# Designing a minibinder for a CheW-like protein

The target is a CheW-like domain-containing protein from a Deltaproteobacteria bacterium.

Target sequence: MAEVKPDLAVSPEKHLRMISFDLEKELFGFEIRYINQVIEPQKLFFVPRAPFFLRGALNHRGKVIAVIDLAQFFGMKAKVIDQETRVIILDPAECGAEFHIGFLVERVQRIETIPAQRLAQKPESEGNKPYISGVVNLGGRLFNIINLEKLLQEIESYFG

Starting binder sequence: VSRRRITKAEFDEAKRASERYDAPFGPVSDEELRAAIAAVGRMMGFRLVPGEDDDDLLAWERRR

Here is the predicted structure of the unmutated complex.
Amino acid sequence: MAEVKPDLAVSPEKHLRMISFDLEKELFGFEIRYINQVIEPQKLFFVPRAPFFLRGALNHRGKVIAVIDLAQFFGMKAKVIDQETRVIILDPAECGAEFHIGFLVERVQRIETIPAQRLAQKPESEGNKPYISGVVNLGGRLFNIINLEKLLQEIESYFG
Amino acid sequence: VSRRRITKAEFDEAKRASERYDAPFGPVSDEELRAAIAAVGRMMGFRLVPGEDDDDLLAWERRR
């Protein structure tokens, strides 16, 4: 505590920019580098024999996006699509996927800027889900940070 | 050949289900629905091929 270093010794604090969104009144998010675009839901095509959490597929700019109902995947109550509902379309190159995936979320809140050091500390949340990498407090709300690579691995395991 | 067969009845039901979601967008074409099914199949490591008989319109066949 008594140690003082000049503030001009540059080790610029790395900040991570994360999308934040609601699922059943809980706040979730992940780094925006994984995001291609956020859109309003469009015509959804029902896909036979797909896993229970696949809400459907949609055509966006000539590309077919598989739409994952993220609340349903987390075991939450599926919400009727309304005016706040959004689809977060992932960038397949950033996700290591060759296919287009989108997450259906109940409401996109904002882009949060999180100092990386808040993520380097051991998360207090454990054993809940392997794809939640940490929880931080943002203005009195707990922000559940998703390990997107682990989440996608889990989702893909249901397709066979 | 494939463990995921899609019958004509299933395809027709998927078409009706899709149209229930999107009344303002009009009817769903077979081409659009087939493309949606193919995209999901690719996620699972499959490719979409014609079915083996009249009752099986499509099948997912494992790729690799």

All structures and binding effects here are computed, and only experiments could confirm them.

## Around the target's Phe46 and Val64

What does A14E do to a binder alanine that rests against the target's Phe46 and Pro48? Predicted binding is greatly reduced, and no reliable pose emerges. A larger, charged side chain probably fits poorly against these nonpolar rings.

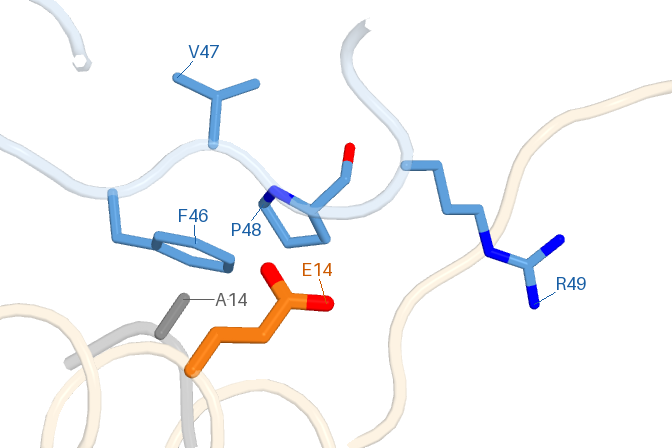
A14E overlaid on the parent's pose near target Phe46 and Pro48, with the old side chain gray, the new one orange and target residues blue. Only one of the repeated predictions is pictured each time, with dashes for its possible hydrogen bonds; the text counts only contacts that most of the models share.

How do A39M and R63K fare, given that binder Ala39 touches target Val64 and Arg63 has no steady partner? The pair reduces predicted binding. Methionine reaches the target's Val64, Ile65 and Ala66, while lysine stays unengaged. The added contacts do not explain the loss.

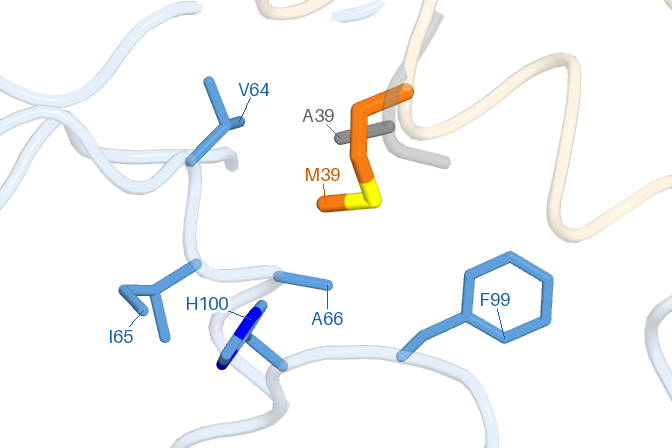
A39M beside target Val64, Ile65 and Ala66.

What follows from S18P, where the binder's serine meets target Phe45 and hydrogen-bonds to the backbone of Phe46? Predicted binding is improved, and this design becomes the parent. Proline lies against target Phe46 and the pose shifts: binder Arg4 gains target Phe159, Ile6 and Glu10 settle against target Arg49, and some contacts with target Lys43 disappear. The benefit may come from this repositioning as much as from the proline ring.

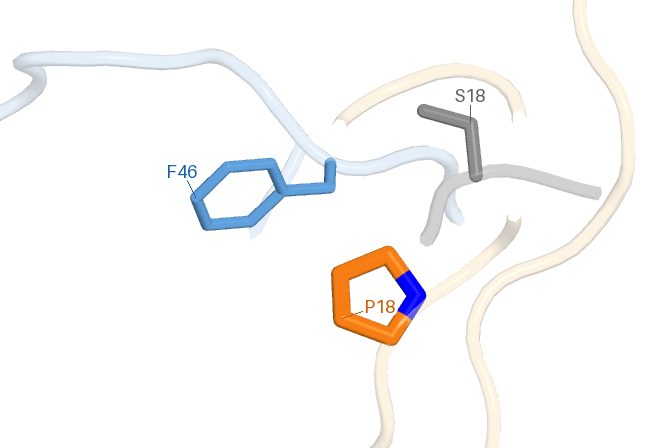
S18P near target Phe46, with the old binder overlaid on the new pose.

## The binder's second helix and nearby loops

What about V28A with L33Q, when binder Val28 leans on target Phe45 and Leu33 only grazes Phe45, Phe46 and Pro48? Predicted binding is sharply reduced. Alanine still touches Phe45 and glutamine hydrogen-bonds to the target's Phe46 backbone, but several contacts with target Arg49 go. The new bond may not make up for lost nonpolar surface.

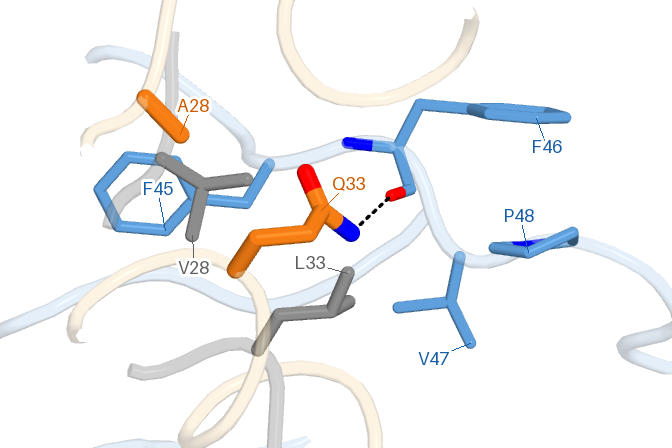
V28A and L33Q near target Phe45, Phe46 and Pro48.

How do A35V and M44Y play out? Binder Ala35 touches target Val64, and Met44 nestles among the target's Pro51, Phe53, Ile155, Tyr158 and Phe159. Together the replacements greatly reduce predicted binding. Valine keeps Val64, but tyrosine retains only Pro51 and Phe159, suggesting that a rigid ring cannot follow this pocket as flexible methionine does.

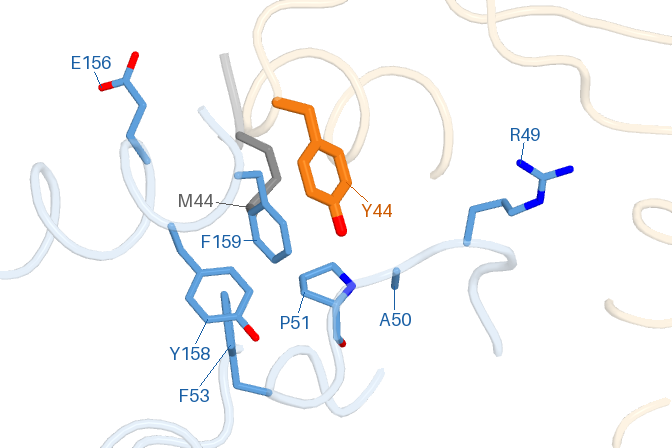
M44Y among target Pro51, Phe53, Tyr158 and Phe159.

What does V40I change for a binder valine seated on target Val47 and Leu54? Predicted binding is much reduced. Isoleucine keeps both partners, yet binder Tyr21 loses target Gln72 and Ala78, and Ala35 loses target Val64. The site may be so snug that an extra carbon displaces the binder.

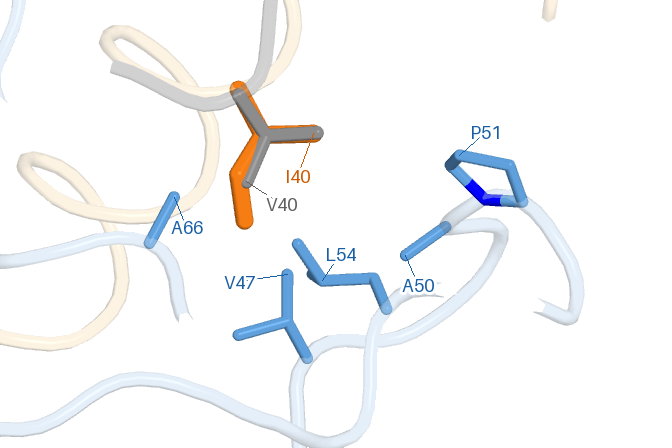
V40I beside target Val47 and Leu54.

What happens with Y21D, L33F, I37P and G45V? Binder Tyr21 hydrogen-bonds to the target's Phe52 backbone and Gln72 and touches Arg55 and Ala78. Ile37 rests on target Pro48, while Leu33 and Gly45 make only glancing contact. Predicted binding is greatly reduced, with no dependable pose. Proline could disrupt the helix, though no replacement is tested separately.

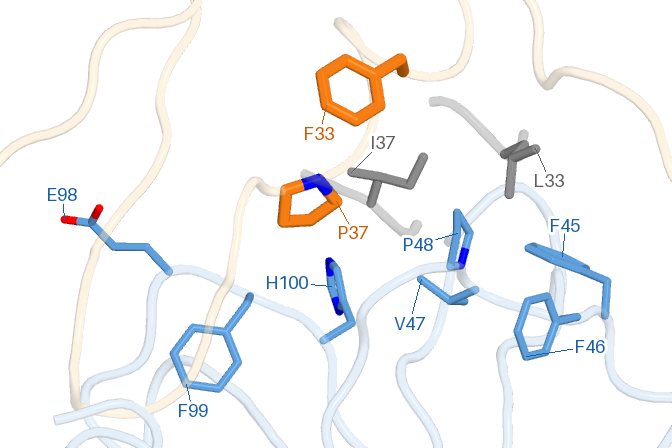
L33F and I37P overlaid on the parent's pose near target Phe45, Phe46 and Pro48.

## The binder's first strand and the wider contact face

And R4I with Y21E? Binder Arg4 touches target Phe159 and lies near the similarly charged Arg49, while Tyr21 has the partners just described. The pair improves predicted binding and is carried forward as the parent. Isoleucine contacts both Arg49 and Phe159, and glutamate has no steady partner. Relief from charge repulsion is a plausible cause, although the two effects cannot be separated.

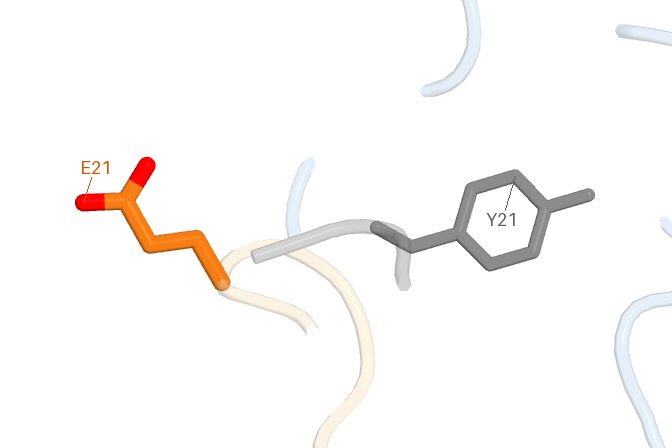
Y21E, with the old binder overlaid on the new pose and no target residue close enough to draw.

What comes of A14F, D22F, I37F and A39S? Binder Ala14 touches target Phe46 and Pro48, Asp22 meets target Val80, Ile37 meets target Pro48, and Ala39 brushes target Phe99. Predicted binding is severely reduced, and the complex cannot be modelled with confidence. The new rings may crowd the interface, which would fit the earlier hint that position 14 has little room.

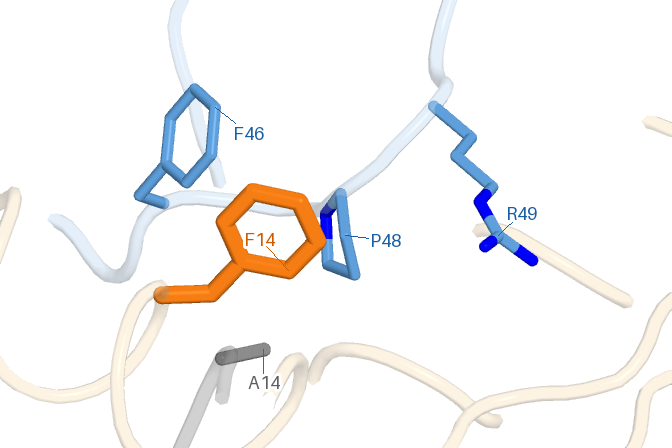
A14F near target Phe46, Pro48 and Arg49.

How does a design with P18M, E32N, V40P and R42T compare? Binder Pro18 touches target Phe46, Glu32 hydrogen-bonds to target Asn59, and Val40 sits on target Val47 and Leu54. Arg42 contacts target Glu98 and Phe99, bonding to the Glu98 backbone. Predicted binding is far lower, with no trustworthy pose. Proline at the snug helical position 40 is one suspect among several.

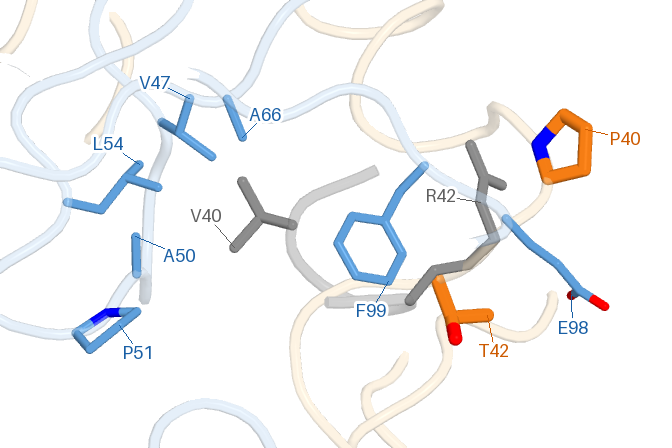
V40P and R42T overlaid on the parent's pose near target Val47, Leu54, Glu98 and Phe99.

What is the effect of L57Y, in the binder's third strand, where leucine has no lasting target contact? Predicted binding is essentially unchanged, and the parent stays. Tyrosine finds no steady partner either, and gains and losses elsewhere seem to offset each other.

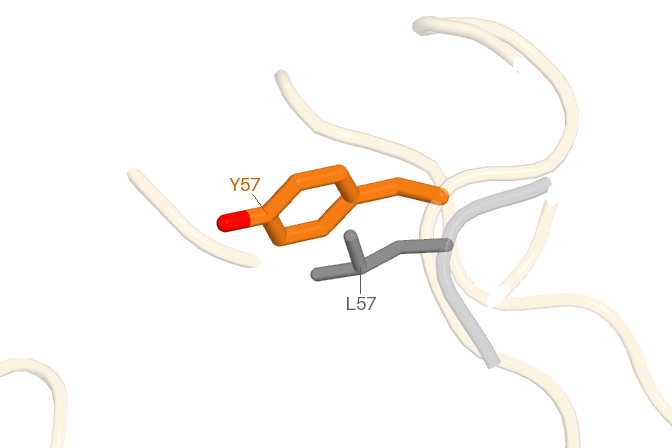
L57Y, with no target residue close enough to draw.

Where do I6G and E32A lead, with binder Ile6 against target Arg49 and Glu32 hydrogen-bonded to target Asn59? Predicted binding is greatly reduced, leaving the pose uncertain. Both replacements remove a contacting side chain, and glycine may also loosen the first strand.

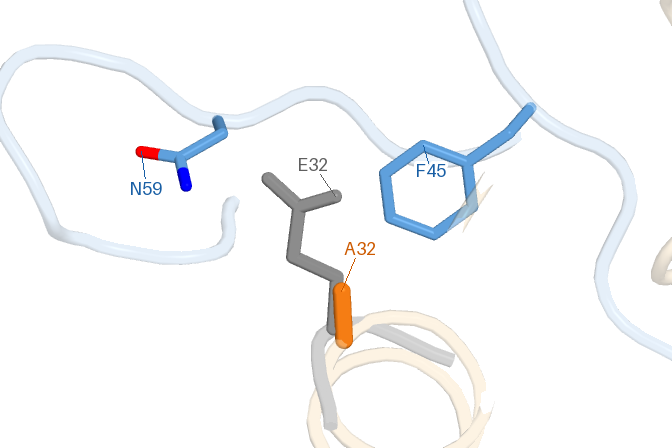
E32A overlaid on the parent's pose near target Phe45 and Asn59.

What do R5M, E10K, A23G and M44R do together? Binder Arg5 hydrogen-bonds through its backbone to target Arg49, with which Glu10 forms a salt bridge. Ala23 skims target Arg55 and Ile81, and Met44 fills its nonpolar pocket. Predicted binding is sharply reduced. The backbone bond survives, but lysine merely grazes target Pro48, glycine loses contact, and Arg44 keeps only target Pro51. Positive charge probably suits neither the pocket nor the vicinity of Arg49.

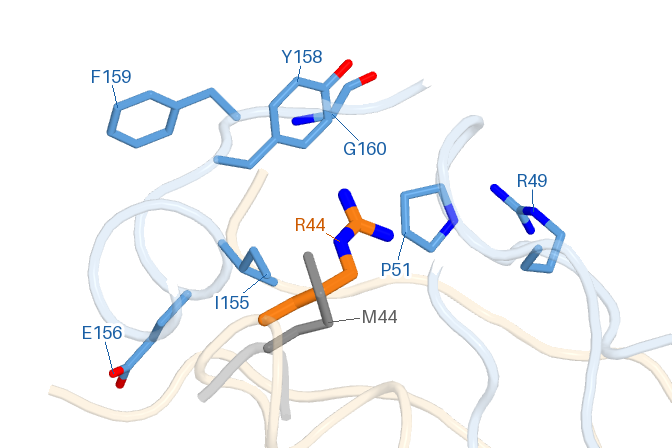
M44R near target Pro51, Ile155, Tyr158 and Phe159.

## The Val64 edge and the Phe45 to Arg49 loop

How does A35E affect the spot where the binder's alanine meets target Val64? Predicted binding is about the same, so the parent is retained. Glutamate also touches Val64, perhaps with its carbon stem while its charge faces water.

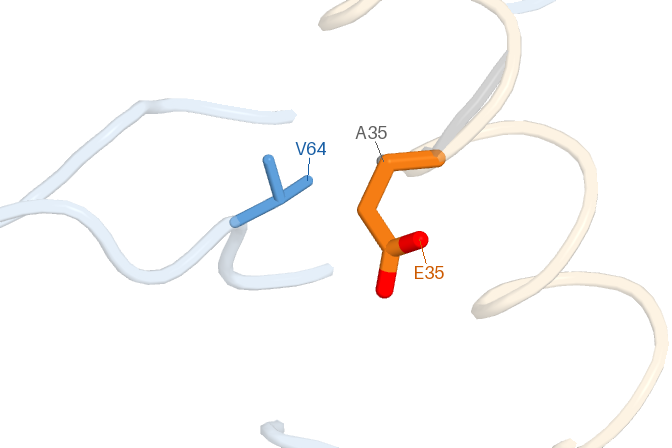
A35E beside target Val64.

What results from I4P, P18T, F25V and E32S? Binder Ile4 touches target Arg49 and Phe159, Pro18 meets target Phe46, Phe25 spans target Leu44, Phe45 and Phe46, and Glu32 bonds to target Asn59. Predicted binding is heavily reduced, and no convincing pose forms. Shrinking Phe25 likely sacrifices nonpolar cover, and proline may distort the strand, but neither effect is isolated.

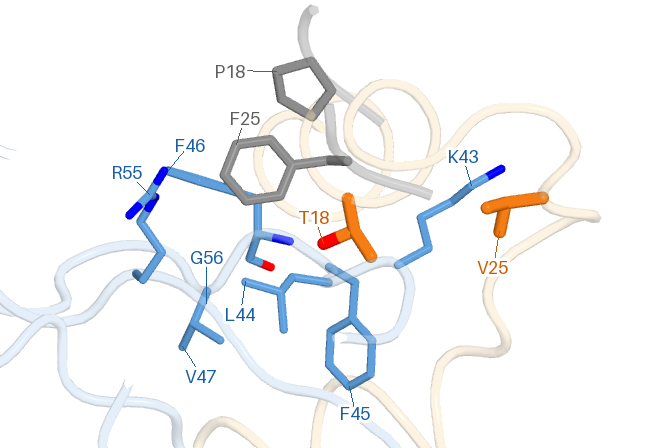
F25V and P18T overlaid on the parent's pose near target Leu44, Phe45 and Phe46.

What about E10Q, P18S, A35E and R63P? Binder Glu10 and Arg63 form salt bridges with target Arg49 and Glu98 respectively, Pro18 touches target Phe46, and Ala35 touches target Val64. Predicted binding is improved, making this design the parent.

Both salt bridges go, though Gln10 still lies against Arg49 and Glu35 against Val64. Serine regains Phe45 and its bond to the Phe46 backbone, and binder Val1, Ile6 and Ala17 gain target Phe159, Pro48 and Phe46 respectively. Better packing may outweigh the lost charge pairs. A35E alone makes little difference, and the other replacements cannot be credited individually.

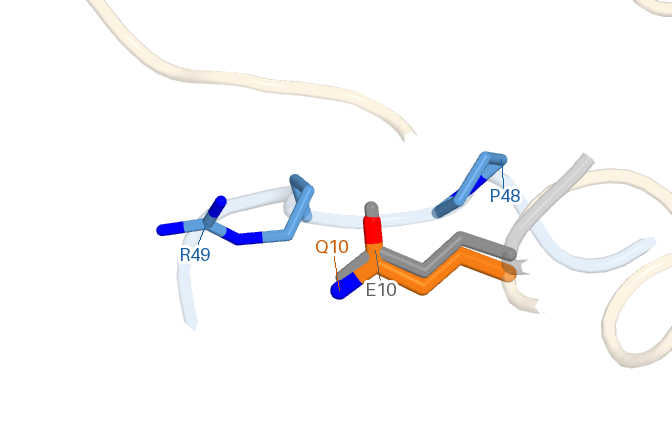
E10Q near target Pro48 and Arg49.

What does V28Q do where the binder's valine leans on target Phe45? Predicted binding is greatly reduced. Glutamine still touches Phe45, but binder Ser18 loses that ring and its hydrogen bond, and Ile6 loses target Pro48. Together with the V28A design, this suggests that valine's size and nonpolar shape help seat the binder.

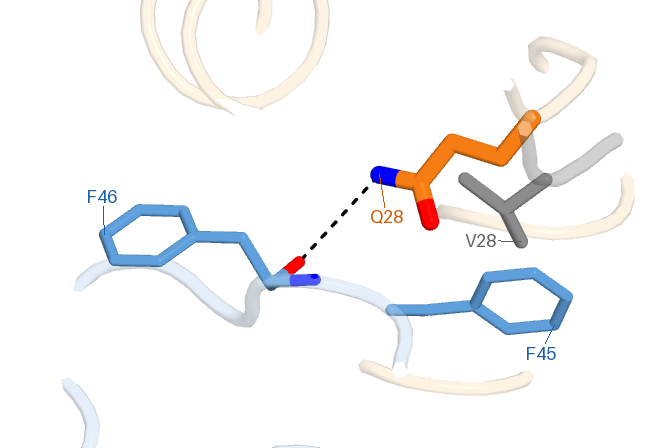
V28Q beside target Phe45 and Phe46.

How do S18V and W60Y fare, when binder Ser18 engages target Phe45 and the Phe46 backbone and Trp60 lies against target Arg49? They leave predicted binding much reduced. Valine has no steady contact, and tyrosine only skims Arg49. Losing the serine hydroxyl, the broad tryptophan ring, or both could be responsible.

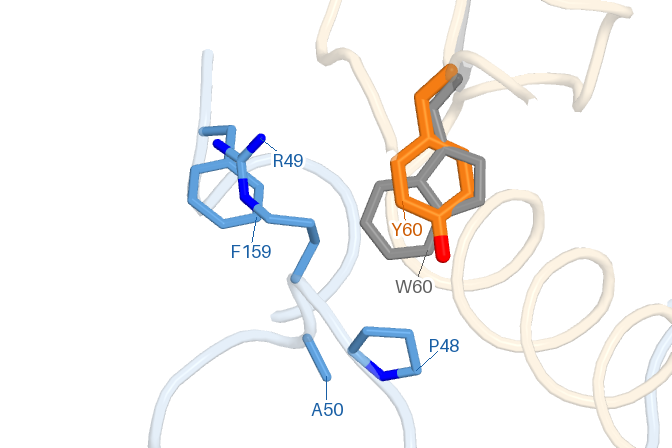
W60Y near target Pro48, Arg49 and Phe159.

## What the target wants from a binder

The best design carries R4I, E10Q, Y21E, A35E and R63P, with position 18 back to serine. Its modelled interface is confident, and its predicted binding is greatly improved over the start.

Final binder sequence: VSRIRITKAQFDEAKRASEREDAPFGPVSDEELREAIAAVGRMMGFRLVPGEDDDDLLAWERPR

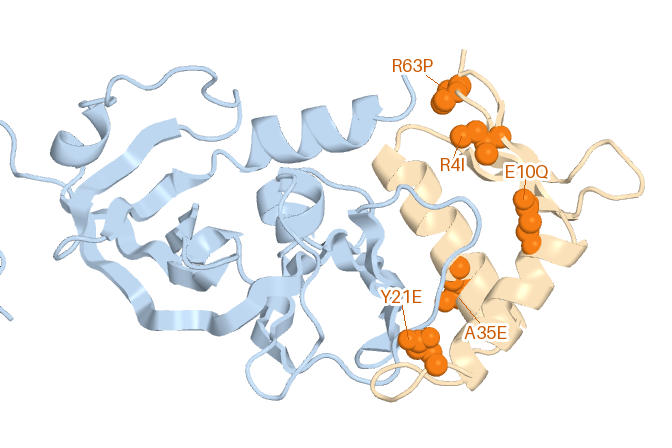
The final complex, with the target pale blue, the binder pale orange and side chains that differ from the start as orange spheres.

The predictions favor closely fitted nonpolar cover for the target's loop from Phe45 to Pro48: small alanine at binder position 14, valine at 28 and 40, and, on less direct evidence, Phe25, Leu33 and Ile37. Position 18 can hold serine or proline, depending on its surroundings. Flexible Met44 suits the target pocket between Pro51 and Phe159, with Met43 covering target Phe99 and Ile155 alongside.

Around target Arg49, the favored design uses uncharged Ile4, Ile6, Gln10 and Trp60, plus a backbone hydrogen bond from position 5. A salt bridge there appears dispensable. Binder Glu32 and Arg42 add hydrogen bonds to target Asn59 and Glu98, while positions 35 and 57 tolerate the changes tried singly.

The predictions argue against enlarging binder positions 14 or 40 and against glutamine at 28. More tentatively, they disfavor a ring or charge at 44, positive side chains at 4 or 10, and proline within the second helix.